The target, Group-specific protein: MKLYFKDMEIGEIKDVFGDMPWMYGTIRLFENSKPFQKYFREMVDEDSIFDFESIDPEFLYEENWSIFDEDGQRYLEIDIPAIHMEDTTIAWRWR

The starting binder, a nanobody: EVQLVESGGGVVQPGGSLRLSCAASGFSIIDYTLYWYRQAAGIERELIASINYSNRKAYVDSVKGRFTISRDNSENTMYLQMNSLRAEDTGLYYCTANRGSSLFPRSEEDVDYWGQGTLVTVSS

Structure prediction before any mutation:
């Protein structure tokens, strides 16, 4: 599976499994995601608080996030994913 | 019938505290992102705080550090703890809800449910 932010393919997801309502996998982030990776860390940090005026709100819109299912050859809509960069894991819910 | 009912508004002195509650009925908040908007007289309504179903939180800079949004899914209720209140915090506070995880809706028209508001007055 491939992770998309807007029109950008930003990573590859492998070892996918579900534990309803959550989906899980391992994520390999591509180089084009480097400018955004501080936001991925903040999104999973329970102590982190977003500021509407200082963060690009595009990261806070769930409709900007999708997964391309290579087997079905279609884009699937997701809620904003949790990307844990230290252990290279991703968790998401289907929209 | 879906309802969002705000409570806890009132008159308070500068530096004081208030806790707003928002009780949802007719739906479960478990899959929803919840928002607080406020509107001062003569000003456009502004989003001031949000909390999604994964407990991620966002604030406008003017309330960050003073206000705390929280949710209790078992009580189907959202809260706004407001500390260190200032005169500029005076206004009508709306509880709102939208299905999904977006911490910032693209527009007010995209928000699914609106409460009727609770008035907060900060006055000496």
């Amino acid at each position: 599976m491939k992770l998309y932010f807007k029109d950008m393919e930003i990573g590859e997801i492998k070892d996918v499994f579900g534990d309803m309502p959550w989906m899980y996998g391992t994520i390999r982030l591509f180089e084009n995601s480097k400018p955004f990776q501080k936001y991925f860390r903040e999104m999973v940090d329970e102590d982190s608080i977003f500021d509407f005026e200082s963060i690009d709100p595009e990261f806070l819109y769930e409709e900007n996030w999708s997964i391309f299912d290579e087997d079905g050859q279609r884009y699937l809509e997701i809620d904003i994913p949790a990307i844990h960069m230290e252990d290279t894991t991703i968790a998401w819910r289907w929209r | 019938e879906v309802q969002l009912v705000e409570s806890g508004g009132g008159v308070v002195q500068p530096g004081g505290s208030l806790r707003l509650s928002c009780a949802a009925s007719g739906f479960s908040i478990i899959d929803y992102t919840l928002y607080w908007y406020r509107q001062a007289a003569g000003i456009e309504r502004e989003l001031i705080a949000s909390i999604n179903y994964s407990n991620r939180k966002a604030y406008v800079d003017s309330v960050k550090g003073r206000f705390t949004i929280s949710r209790d899914n078992s009580e189907n209720t959202m809260y706004l703890q407001m500390n260190s209140l200032r005169a500029e915090d005076t206004g009508l506070y709306y509880c709102t809800a939208n299905r999904g995880s977006s911490l910032f809706p693209r527009s007010e028209e995209d928000v699914d449910y609106w409460g009727q508001g609770t008035l907060v007055t900060v006055s000496s």

The site combines a hydrophobic patch (target F50, F52, L60 and Y61) with acidic residues, including E58, E62, E63 and D79. The binder's CDR2 loop pairs with the backbone of target F50 and F52, while CDR3 covers the patch and reaches the acids. Numbering is sequential along each chain, not by an antibody scheme.

All structures and changes in binding described here come from computation, and none has been checked by experiment. Each variant makes substitutions in the baseline, the best binder so far.

## Variant 1: position 102

S to K at position 102 replaces a serine that hydrogen-bonds to the backbone of target E62. The substitution is predicted to be deleterious. No reliable complex emerges; lysine may be too long for this spot, despite the nearby acids.

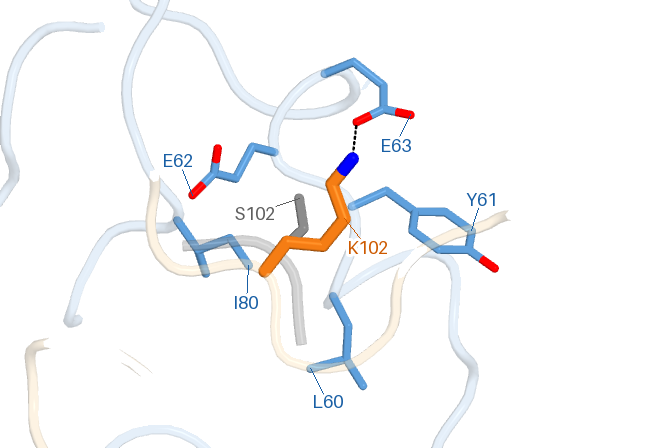
S to K at position 102 near target Y61, E62 and E63, with the old side chain gray, the new one orange and target residues blue. These views use one predicted model apiece and draw its polar contacts as dashes; only those that persist from model to model count as bonds in the text.

## Variant 2: position 106

Binder R106 forms salt bridges with target E58 and E63, lies against Y61 and hydrogen-bonds to N64. With R to N at position 106, predicted affinity is lower. The binding geometry is uncertain, but asparagine presumably lacks the reach and charge for those contacts.

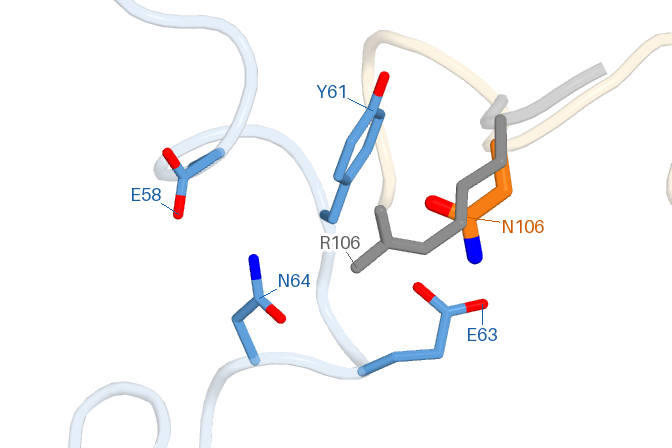
R to N at position 106, with target E58, Y61, E63 and N64.

## Variant 3: position 100

G to K at position 100 adds a side chain where glycine only grazes target E62 and D79. Predicted affinity falls, and the binder cannot be placed reliably. The loop may need glycine's small size or flexibility.

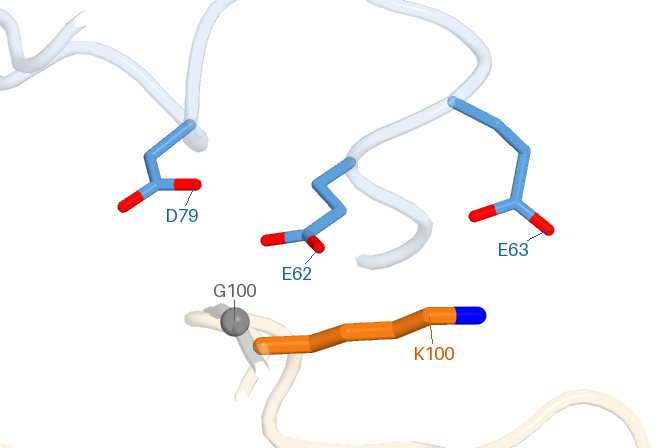
G to K at position 100, with target E62, E63 and D79.

## Variant 4: positions 104 and 106

F to M at position 104 removes a ring resting on target F52, P57, L60 and Y61, while R to G at position 106 removes the bridges to E58 and E63. Together they are predicted to be deleterious. No dependable model results. Given variant 2, losing arginine could suffice, so methionine's effect is unknown.

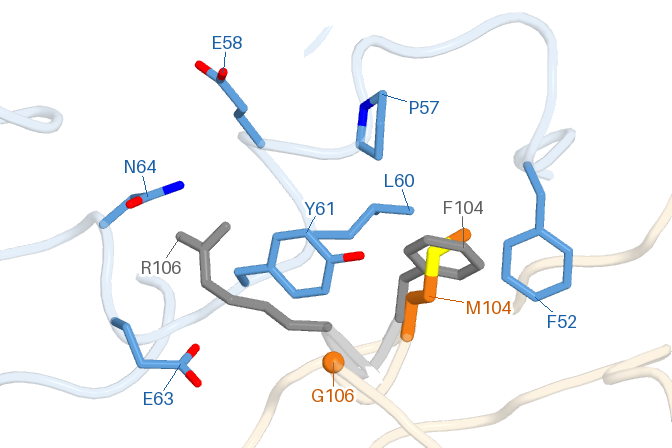
F to M at position 104 and R to G at position 106, with target F52, E58, Y61 and E63.

## Variant 5: position 56

Binder R56 hydrogen-bonds to the backbone of target M43 and D45 and touches M43 and E46. R to S at position 56 lowers predicted affinity. The new contacts are unresolved, but serine is probably too short to reach that backbone.

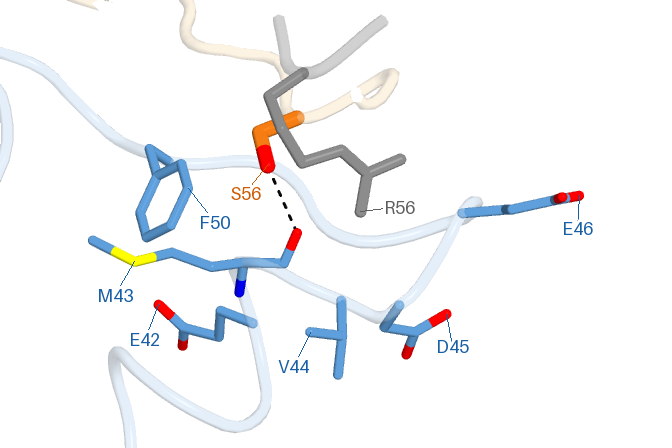
R to S at position 56, with target M43, D45 and E46.

## Variant 6: position 56

R to K at position 56 keeps a positive charge where arginine meets target M43, D45 and E46. This is predicted to be beneficial and becomes the baseline. Lysine hydrogen-bonds to the backbone of target E42, D45 and S48 and lies against M43 and F50. Its compact ammonium group likely fits among the carbonyl oxygens better than arginine's broad, flat tip.

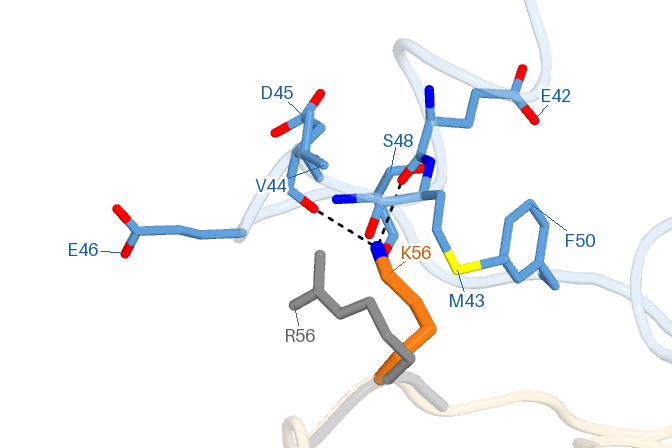
R to K at position 56, with target E42, M43, D45, S48 and F50.

## Variant 7: position 98

N to K at position 98 changes a residue with no persistent target contact. Predicted affinity is higher, so K98 joins K56 in the baseline. The lysine forms salt bridges with target E62 and E63, which probably outweigh a new close approach between binder D110 and target E63.

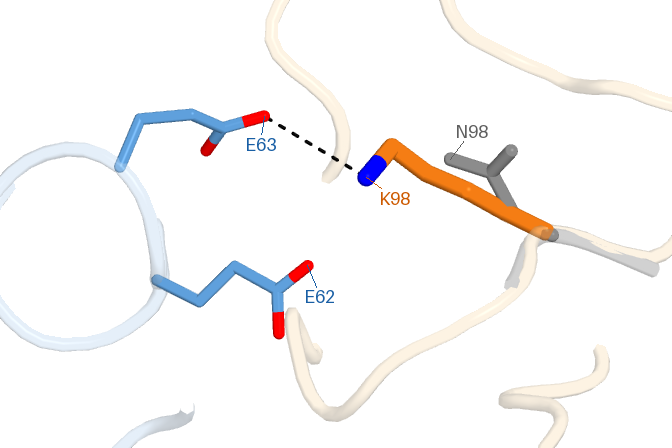
N to K at position 98, with target E62 and E63.

## Variant 8: positions 53 and 101

Y to E at position 53 comes with S to K at position 101. The tyrosine contacts target W22, D79 and R93; the serine hydrogen-bonds to target E62 and I80. Predicted affinity is much lower, with no trustworthy arrangement of the chains. Glutamate may repel target D79 and lysine may crowd the serine's niche, but their effects cannot be separated.

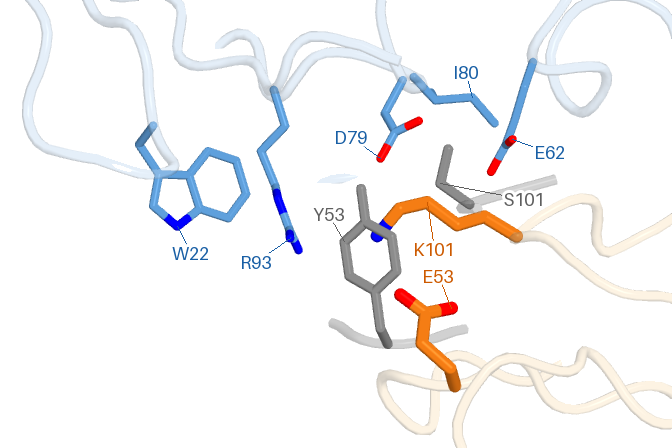
Y to E at position 53 and S to K at position 101, with target W22, E62, D79, I80 and R93.

## Variant 9: position 56

K to N at position 56 shortens and neutralizes the side chain bonded to the backbone of target E42, D45 and S48. It is predicted to be strongly deleterious. Asparagine still touches target M43 and F50 but hydrogen-bonds only to the M43 backbone. As with serine, reach and charge seem to be missing.

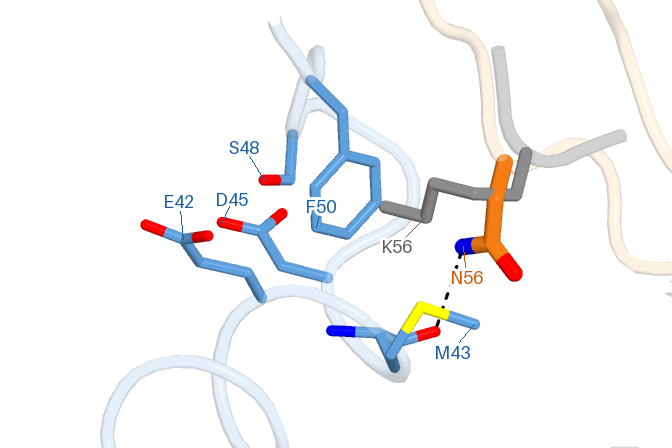
K to N at position 56, with target E42, M43, D45 and S48.

## Variant 10: positions 103 and 104

L to V at position 103 alters a contact with target F50 and L60, and F to W at position 104 enlarges the ring on the hydrophobic patch. Predicted affinity drops. Valine loses target L60, tryptophan loses P57 and Y61, and binder Y59 loses its backbone pairing. The altered shapes may shift how the binder sits.

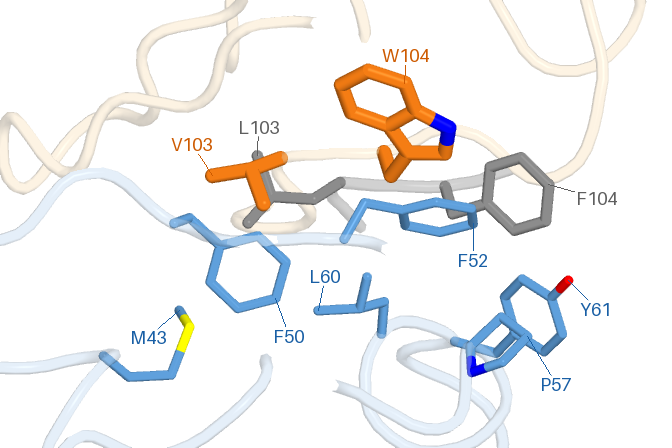
L to V at position 103 and F to W at position 104, with target F50, F52, L60 and Y61.

## Variant 11: positions 57 and 100

K to R at position 57, whose backbone pairs with target F50, accompanies G to K at position 100, beside target E62 and D79. The pair is predicted to be strongly deleterious and yields no reliable structure. Variant 3 makes K100 a suspect, though arginine may contribute.

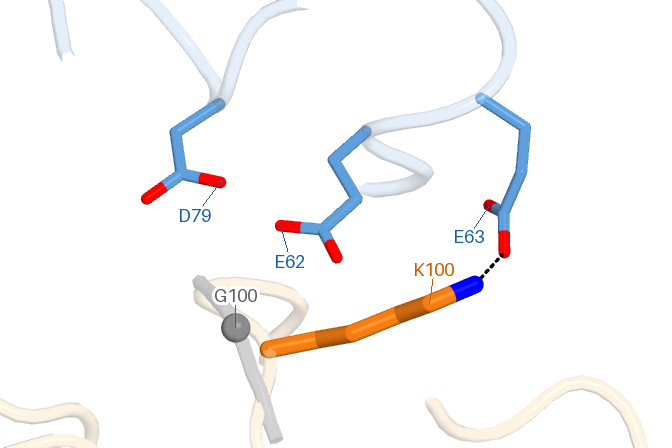
G to K at position 100, beside target E62, E63 and D79.

## Variant 12: positions 50 and 104

S to Y at position 50 enlarges a residue that just brushes target F52, and F to I at position 104 replaces the ring on the patch. Predicted affinity falls sharply. Tyrosine meets target F52 and isoleucine keeps the ring's partners, but binder Y59 loses its backbone bond to target F50. Added bulk or isoleucine's branching might disturb the pairing.

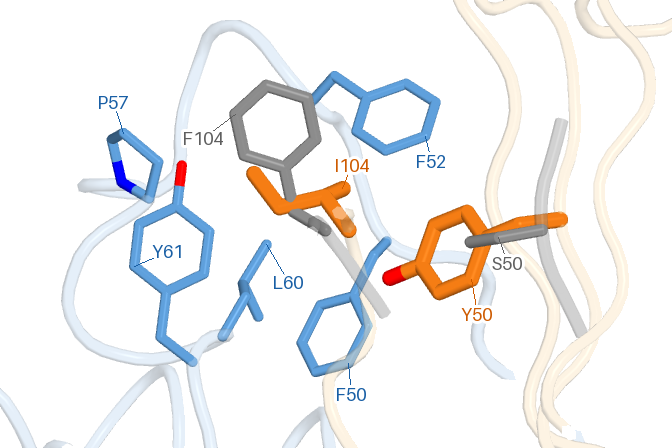
S to Y at position 50 and F to I at position 104, with target F50, F52, L60 and Y61.

## Variant 13: positions 56 and 105

K to E at position 56 reverses the charge facing the backbone of target E42, D45 and S48; P to R at position 105 replaces a proline skimming target Y61. Predicted affinity is far lower. Glutamate retains only target M43, arginine gains nothing, and binder K98 loses its bridge to target E62. Carbonyl oxygens probably disfavor an acid, and losing proline may also loosen CDR3.

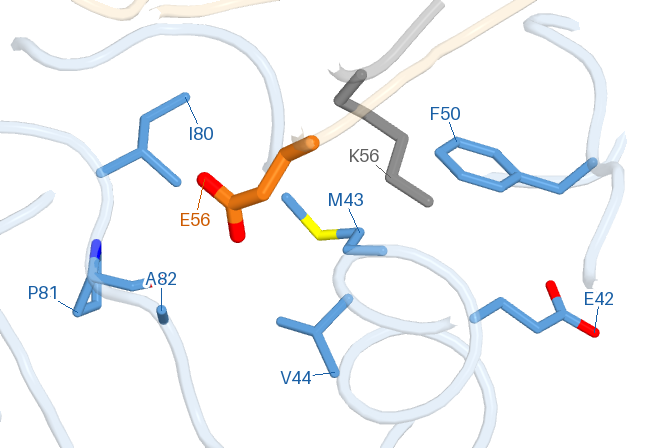
K to E at position 56, with target E42, M43 and F50.

## Variant 14: positions 57 and 105

K to F at position 57 and P to V at position 105 change residues that pair with target F50 and graze Y61, respectively. The combination is predicted to be deleterious. The backbone pairing survives, but valine makes no lasting contact and binder R106 loses its bond to target N64. That bond also disappears in variant 13, suggesting that proline positions its neighbor.

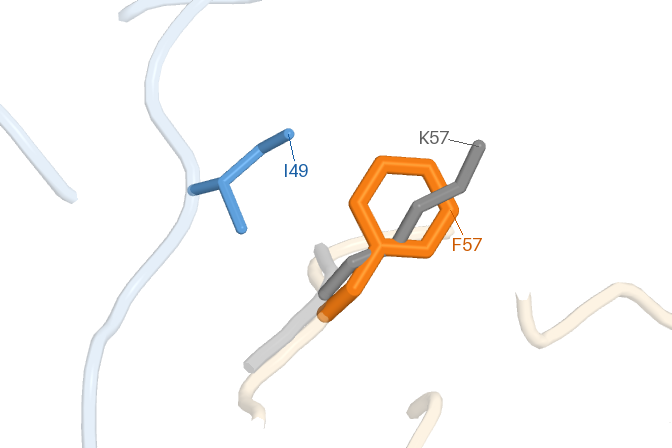
K to F at position 57, with target I49.

## Variant 15: positions 57 and 104

K to L at position 57, paired with target F50, joins F to L at position 104, which touches target F52, P57, L60 and Y61. Predicted affinity rises, and both enter the baseline. All those contacts persist, and binder L57 now rests against target I49. This extra hydrophobic contact may help, although neither substitution is tested alone.

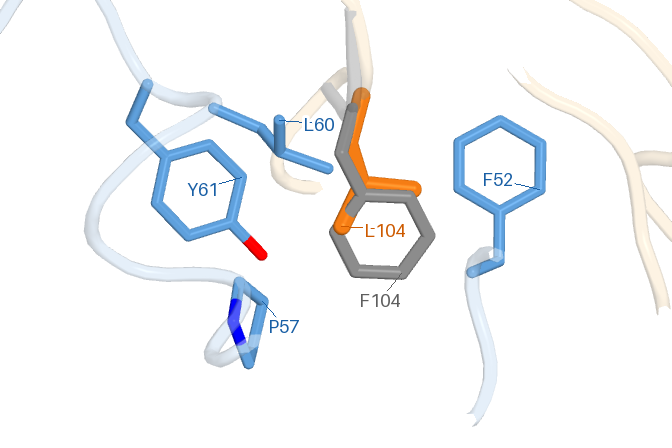
F to L at position 104, with target F52, P57, L60 and Y61.

## Variant 16: position 101

S to N at position 101 lengthens a residue hydrogen-bonded to target E62 and I80. The change is predicted to be neutral and is not kept. The side-chain bond to target E62 goes, while the residue's other contacts remain. Gains and losses elsewhere in CDR3 may balance out.

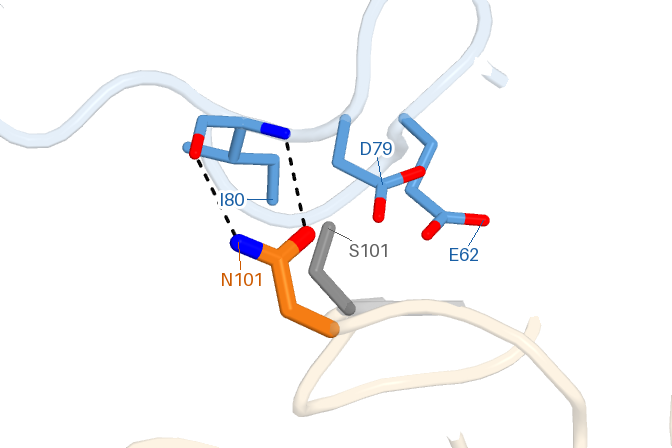
S to N at position 101, with target E62, D79 and I80.

## The resulting design

The best design carries K56, L57, K98 and L104, and its predicted affinity is much higher than that of the start.

Its sequence: EVQLVESGGGVVQPGGSLRLSCAASGFSIIDYTLYWYRQAAGIERELIASINYSNKLAYVDSVKGRFTISRDNSENTMYLQMNSLRAEDTGLYYCTAKRGSSLLPRSEEDVDYWGQGTLVTVSS

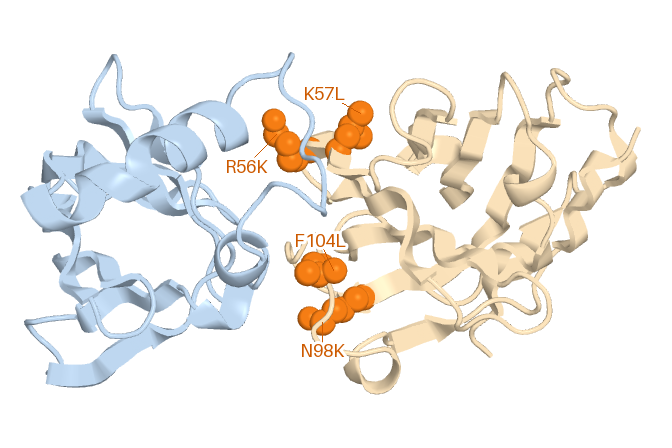
The final complex, with the target pale blue, the binder pale orange and the substituted side chains as orange spheres.

## What the target wants

The predictions favor precisely placed positive charge: lysine at binder position 56 for the target's backbone carbonyls, and at 98 for target E62 and E63. They also favor keeping binder R106, which in the final model contacts target Y61 and N64 without its initial salt bridges.

On the hydrophobic surface, the preferred set is leucine at binder positions 57, 103 and 104, with backbone pairing from 57 and 59 intact. Binder Y53 supplies an aromatic contact, and position 101 accepts a small polar residue, serine or asparagine.

The predictions disfavor short or acidic residues at binder position 56 and, on evidence from paired substitutions only, added bulk at 50 or 104 and loss of P105. They also disfavor lysine at 100 or 102: even on an acidic target, positive charge appears useful only where the side chain fits.